The target was a bacterial glutaredoxin domain-containing protein, or possibly a single domain of it.

Target sequence: MEEYLMVKNITIFTTKTCAYCPMVKKYLAAKGLGYDEVNLDEEPHRQQEALAISGALTVPVTVVTKHDDSQEVVVGYNLAKLAPAVS

The site centred on the target's G55 to V59 loop, with neighbouring loops and a helix carrying Q47 and L51. The starting design was a helical minibinder of 94 residues.

Starting sequence: SNEIVYKIAKELGLDTGNILMLVNAAAGGMSPEEFEKHFVKSLPDDPEMQDKEAKASAEGLKKLADKLKKIGSPDAKAAEKAYEVLKKYVERRS

Structure prediction before any mutation:
């Protein structure tokens, strides 16, 4: 697998009381992966961005961008989708 | 205004992120059809968990709307709109 399919960037949309958000963050940290966190309590105007990317009105939303600029979007705590996205 | 909704939702023990996103979408004028579409997209894949979460969200929005109405918050209207969409969705699944 070549560098262009490797993870370039991970963004996670969260809130302060999101029960599953710490679980996604813990999973990414255990894989040694960095991420940018967008807390929607602190930046509520970015909710429209999360909605446009995911089609969902929930958190967490994890956006994995690859080096070829393709994106995989995982709604909720879903390791079946998240694990392949970050591999 | 998000501060009031956040505080009340937290007091009620609700998932403030999910609730805030639903209230903000309704306040922003999202049509009932679009709201339901995006809400359904937010539900887990497992049908039993879908039912449980949809019912919990509707119940949470009802509690939130009632509290906001009691204190005269204009956000009550958005919470009521969201509740009515979810109520109808839950009724159709029954």
């Amino acid at each position: 697998m070549e560098e262009y399919l490797m993870v370039k960037n991970i963004t996670i949309f969260t809130t302060k009381t999101c029960a599953y958000c710490p679980m996604v963050k813990k999973y990414l940290a255990a894989k040694g992966l960095g991420y940018d966190e967008v807390n929607l309590d602190e930046e509520p105007h970015r909710q429209q961005e999360a909605l446009a990317i995911s089609g969902a009105l929930t958190v967490p939303v994890t956006v994995v961008t690859k080096h070829d600029d393709s994106q995989e979007v995982v709604v909720g705590y879903n390791l079946a989708k998240l694990a392949p996205a970050v591999s | 205004s998000n501060e009031i909704v956040y505080k009340i939702a937290k007091e009620l023990g609700l998932d403030t992120g999910n609730i805030l996103m639903l209230v903000n979408a309704a306040a922003g004028g999202m049509s009932p059809e679009e709201f339901e579409k995006h809400f359904v997209k937010s539900l887990p894949d497992d049908p039993e968990m879908q039912d449980k979460e949809a019912k919990a969200s509707a119940e949470g929005l009802k509690k939130l709307a009632d509290k906001l109405k009691k204190i005269g918050s204009p956000d009550a209207k958005a919470a009521e709109k969201a509740y009515e969409v979810l109520k109808k969705y839950v009724e159709r699944r029954s």

All structures and binding changes here were computed predictions, and none was measured. Each variant was built on the running best and compared with it.

## Variant 1: N24Q/H38L

Against the target, the N24Q/H38L variant was predicted to perform far worse than the starting design. Binder N24, on helix 2, had hydrogen-bonded to target Q47. Binder H38, on helix 3, had rested against target L51, G55 and L57 and hydrogen-bonded to the G55 backbone. The variant could not be placed reliably on the target, and neither substitution could be singled out.

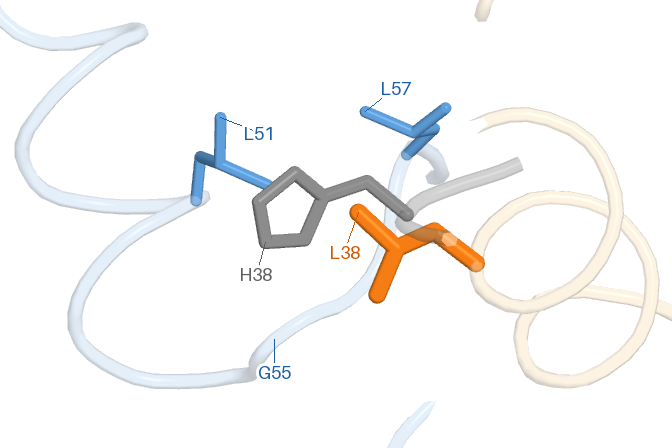
H38L beside target L51, G55 and L57, with the old side chain in gray, the new one in orange and target residues in blue. These views use one predicted model apiece and draw its polar contacts as dashes; the text counts only contacts that most of the models share.

## Variant 2: M21L

With M21L engineered in, the target was expected to find the binder a tighter partner. Like methionine, the leucine on helix 2 touched target L40, Q47, L57 and T58, and its backbone hydrogen-bonded to Q47. These unchanged contacts did not explain the gain, though a less flexible side chain may cost less to hold still. M21L became the running best.

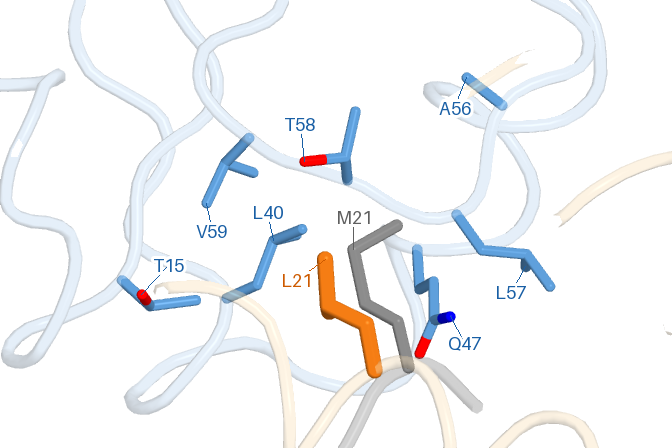
M21L among target residues including L40, Q47, L57 and T58.

## Variant 3: Y6Q/K41V

What Y6Q/K41V produced was much tighter predicted binding. On helix 1, Y6 had leaned on target K16, whereas glutamine only grazed target D41. On helix 3, K41 had touched target G55, and valine reached A56 too, perhaps because a compact nonpolar group fits well against such small residues. Binder D45 also gained a salt bridge to target K81. Both substitutions were carried forward, with their shares of the gain unresolved.

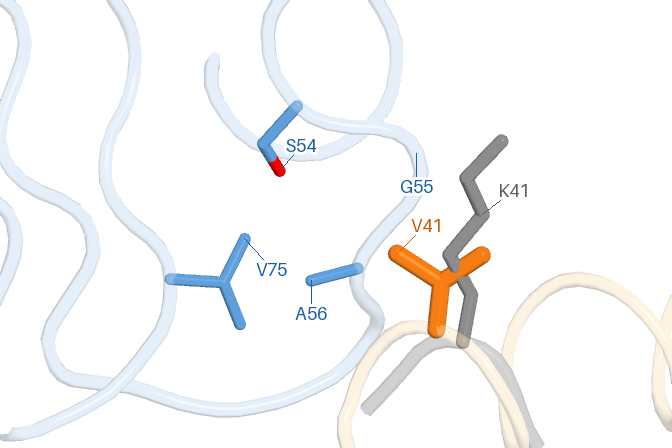
K41V beside target S54, G55, A56 and V75.

## Variant 4: N18Q/L21F

N18Q/L21F performed far worse in prediction than the running best. On helix 2, glutamine kept N18's contact with target T58 and added hydrogen bonds to T58 and the L57 backbone. Phenylalanine, however, lost leucine's contacts with target T15 and V59 and the backbone hydrogen bond to Q47. The extra bulk at either position may have shifted the helix.

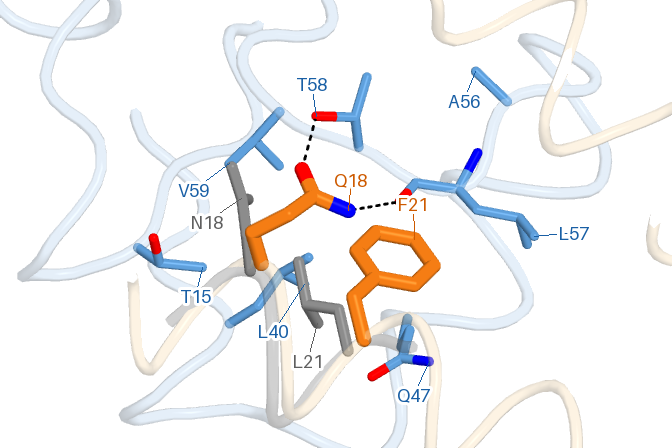
N18Q and L21F with target residues including T15, Q47, L57, T58 and V59.

## Variant 5: N18Y

Engineering in N18Y made the binder a much looser partner in the model. Asparagine had sat against target T58, while tyrosine only skimmed L57 and T58. Binder D45 also lost its links to target N78 and K81, suggesting that the large ring disturbed the fit well beyond its own position.

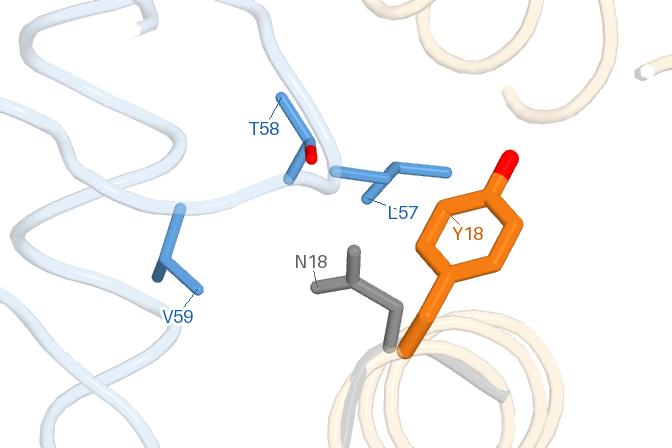
N18Y beside target L57, T58 and V59.

## Variant 6: D45A/E53Q

D45A/E53Q produced much weaker computed binding. D45, in a binder loop, had formed a hydrogen bond with target N78 and a salt bridge with K81, neither of which alanine's methyl group can make. E53, on helix 4, had merely brushed target Y20. Neither new residue held a lasting contact, but losing the aspartate seemed the likelier cause.

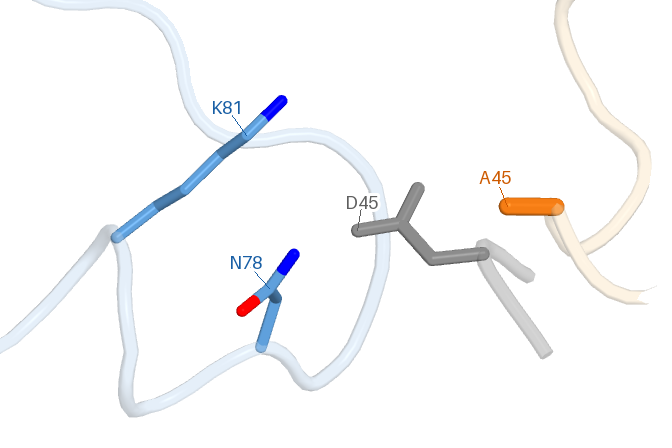
D45A beside target N78 and K81.

## Variant 7: N24Q

The N24Q variant was predicted to fare far worse than the running best. Binder N24 by now touched target Q47 only lightly, and glutamine made similarly faint contact with P44 and Q47. That hardly explained the drop, although binder L21 also lost target T15, and binder L22 lost target T58.

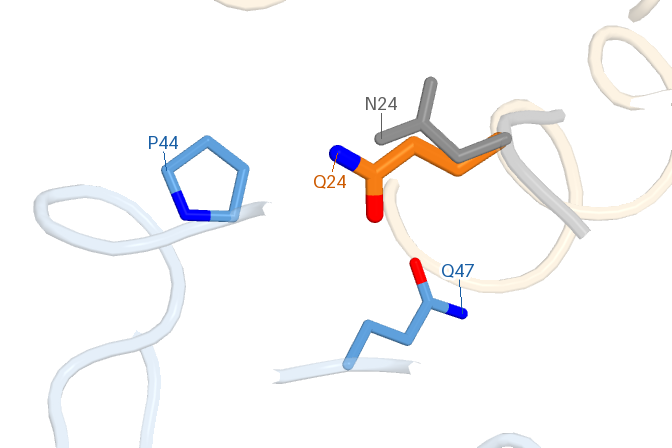
N24Q beside target P44 and Q47.

## Variant 8: F35L

With F35L, the target was expected to find the binder a far looser partner. The phenylalanine on helix 3 had pressed against target L57, which the smaller leucine scarcely reached. Binder L21 also slipped away from target T15 and V59. Being hydrophobic was apparently not enough without the ring's reach.

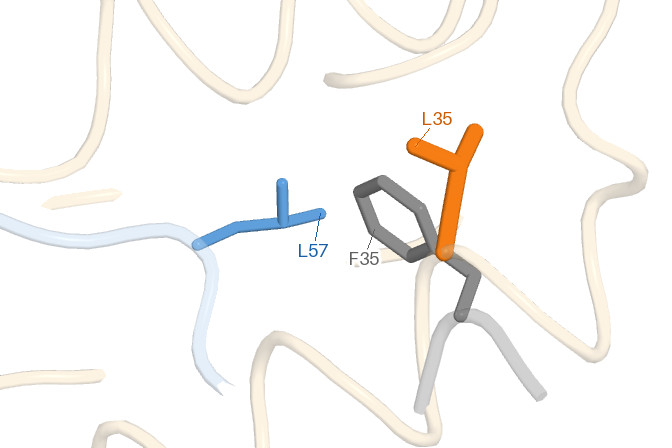
F35L beside target L57.

## Variant 9: D15S/H38K

The result of D15S/H38K was much weaker predicted binding. D15, in a binder loop, had hydrogen-bonded to target T17, and binder H38 to the backbone of target G55. Both bonds may have suffered, but there was no dependable model of the complex to show it.

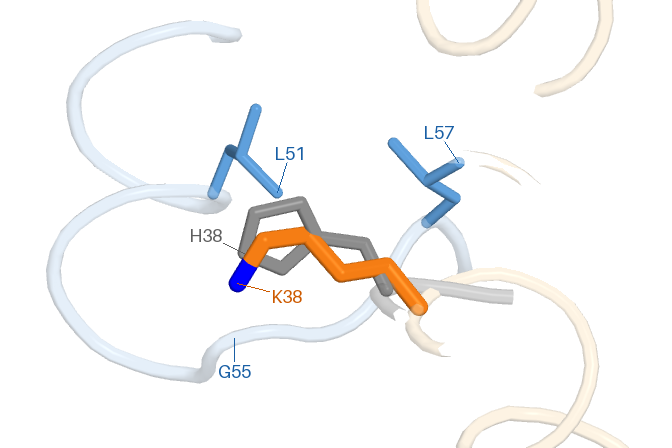
H38K beside target L51, G55 and L57.

## Variant 10: V41Y

Against the target, V41Y was modelled as far worse than the running best. Tyrosine touched target G55 and A56 as valine had, but binder L21, L22 and D45 lost contacts with target T15, T58 and N78, respectively. Making room for the ring may have nudged the whole binder.

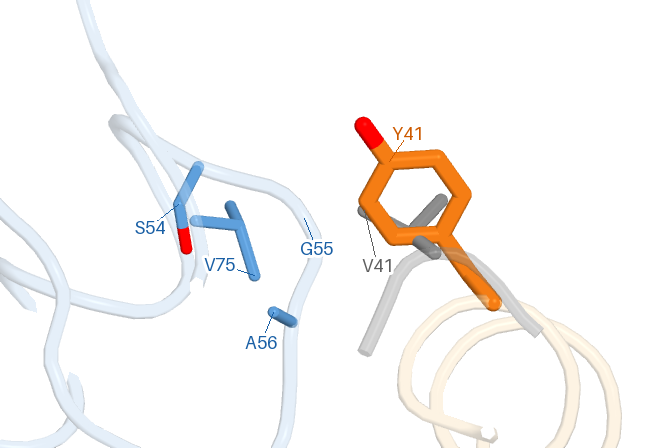
V41Y beside target S54, G55, A56 and V75.

## Variant 11: L21A

Building in L21A gave the target a much looser predicted partner. Leucine had nestled among target T15, L40, Q47, T58 and V59, whereas alanine only grazed Q47 and L57. A lone methyl group probably left this hollow unfilled and buried much less nonpolar surface.

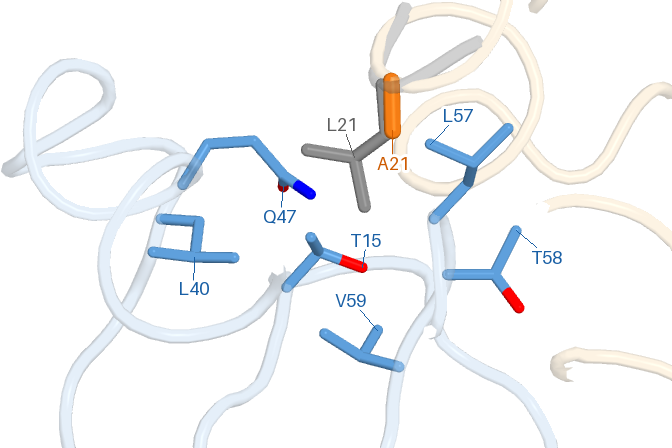
L21A among target T15, L40, Q47, L57, T58 and V59.

## Variant 12: V41K

What V41K produced was weaker modelled binding. The restored lysine still met target G55 and A56, but binder L21 and L22 lost target T15 and T58, respectively. Because Q6 stayed in place, this reversal showed that valine itself contributed. Together with V41Y, it suggested a preference for a compact side chain here.

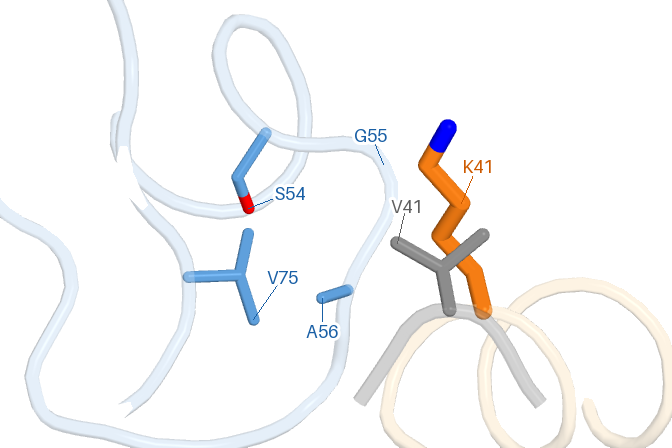
V41K beside target S54, G55, A56 and V75.

## Variant 13: L21Y/F39Q

L21Y/F39Q was predicted to perform far below the running best. Binder L21 had filled the hollow by target L40 and V59, while F39, on helix 3, had only brushed target L57. No trustworthy bound structure emerged. Tyrosine may have been too large, or the polar glutamine may have unsettled the binder's own packing.

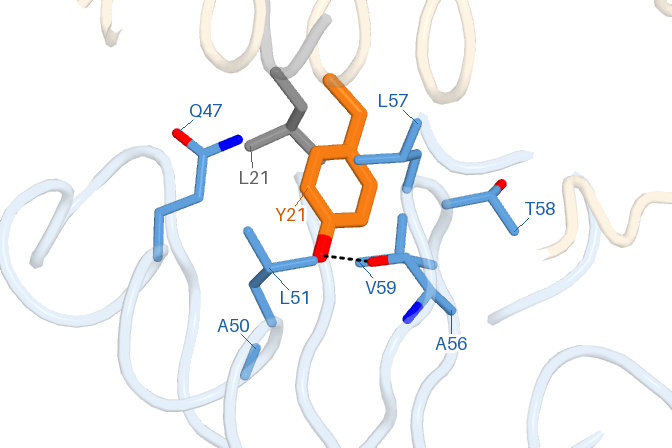
L21Y with target residues including Q47, L51, L57 and V59.

## Variant 14: H38M

With H38M in place, the binder was expected to be a far looser partner. Methionine offers nonpolar surface, but its side chain cannot replace histidine's hydrogen bond to the backbone of target G55. That explanation remained tentative, since the variant had no reliable position on the target.

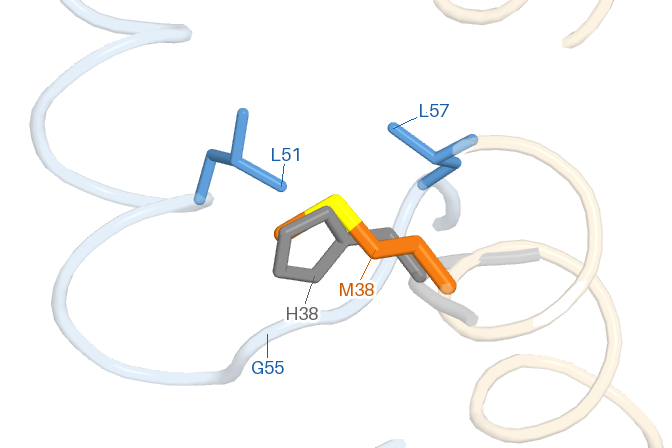
H38M beside target L51, G55 and L57.

## Variant 15: E53A

E53A left predicted binding essentially unaltered and was not carried forward. The glutamate's glancing contact with target Y20 disappeared at no evident cost. This pointed further toward D45A as the damaging half of D45A/E53Q, though it was never tried alone.

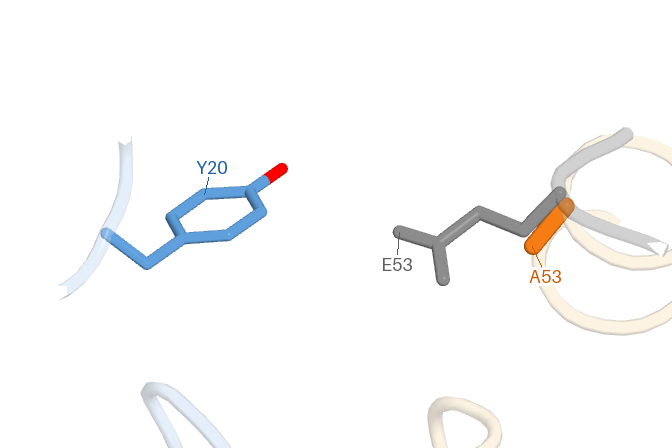
E53A beside target Y20.

## Variant 16: H38R

The H38R variant did far worse in prediction than the running best. Arginine kept the contacts with target L51, G55 and L57, and even the G55 hydrogen bond, so that bond alone was not sufficient. Binder G17, L21 and L22 lost contacts with target T17, T15 and T58, respectively, suggesting that the longer side chain shifted how helix 2 sat.

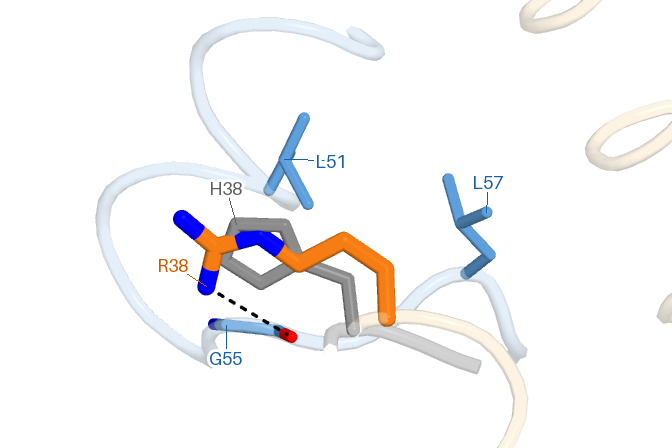
H38R beside target L51, G55 and L57.

## Variant 17: H38K/S42T

Engineering in H38K/S42T made the binder a much looser computed partner. On helix 3, H38 and S42 had hydrogen-bonded to the target backbone at G55 and L57. Threonine keeps serine's hydroxyl but adds a methyl group. Without a credible bound structure, its effect could not be separated from lysine's.

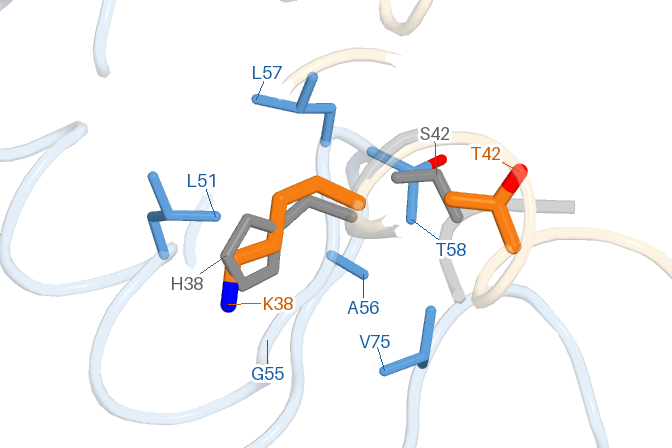
H38K and S42T with target residues including L51, G55, L57 and T58.

## Variant 18: H38K

H38K alone produced much weaker predicted binding. Lysine still lay against target L51, G55 and L57 but lost the G55 hydrogen bond, and binder N18 and L22 let go of target T58. This substitution could therefore have accounted for the drop in both earlier pairs containing it.

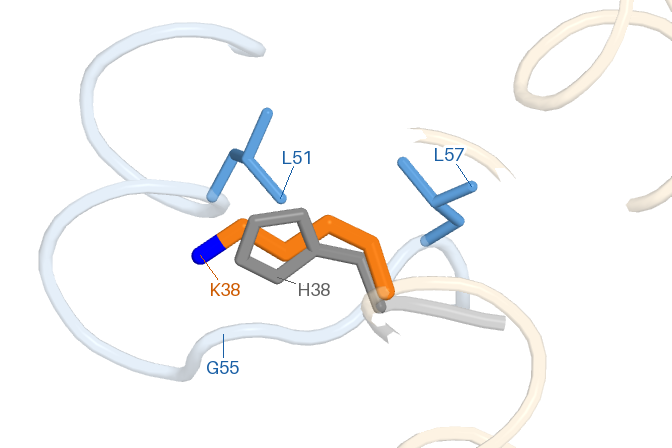
H38K beside target L51, G55 and L57.

## What the target wants

The overall best was Y6Q/M21L/K41V, with a confidently modelled interface and far better predicted binding than the starting design.

Final sequence: SNEIVQKIAKELGLDTGNILLLVNAAAGGMSPEEFEKHFVVSLPDDPEMQDKEAKASAEGLKKLADKLKKIGSPDAKAAEKAYEVLKKYVERRS

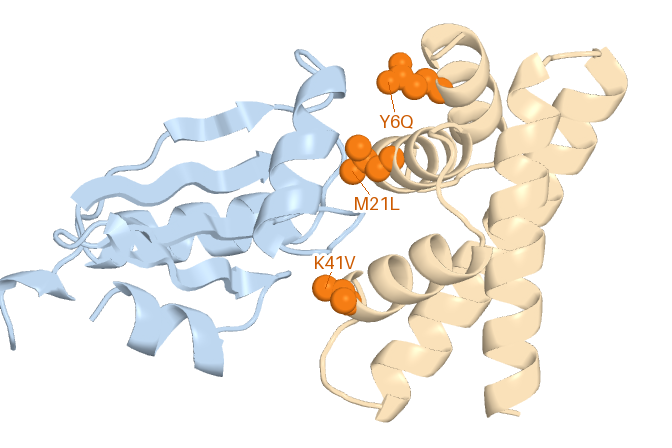
The final complex, with the target in pale blue, the binder in pale orange and the Y6Q, M21L and K41V side chains as orange spheres.

The predictions favored a close nonpolar fit around the target's G55 to V59 loop. Leucine suited binder position 21, in the hollow by target L40 and V59, better than methionine or alanine. Binder F35 covered target L57 alongside binder L22 and A25, and a compact valine at binder position 41 suited target G55 and A56.

Among polar contacts, they most clearly favored histidine at binder position 38, probably because it combines a compact ring with a hydrogen bond to the backbone of target G55. An aspartate at binder position 45, facing target N78 and K81, also appeared worth keeping. Binder D15 and S42 hydrogen-bonded to target T17 and L57, though neither was changed alone, while binder E53 was dispensable.

The predictions argued against replacing H38, shrinking L21 or F35, or enlarging the binder's side chains at positions 18, 24 and 41. Aromatic rings at binder position 21 also fared poorly, although they were only tried alongside other substitutions.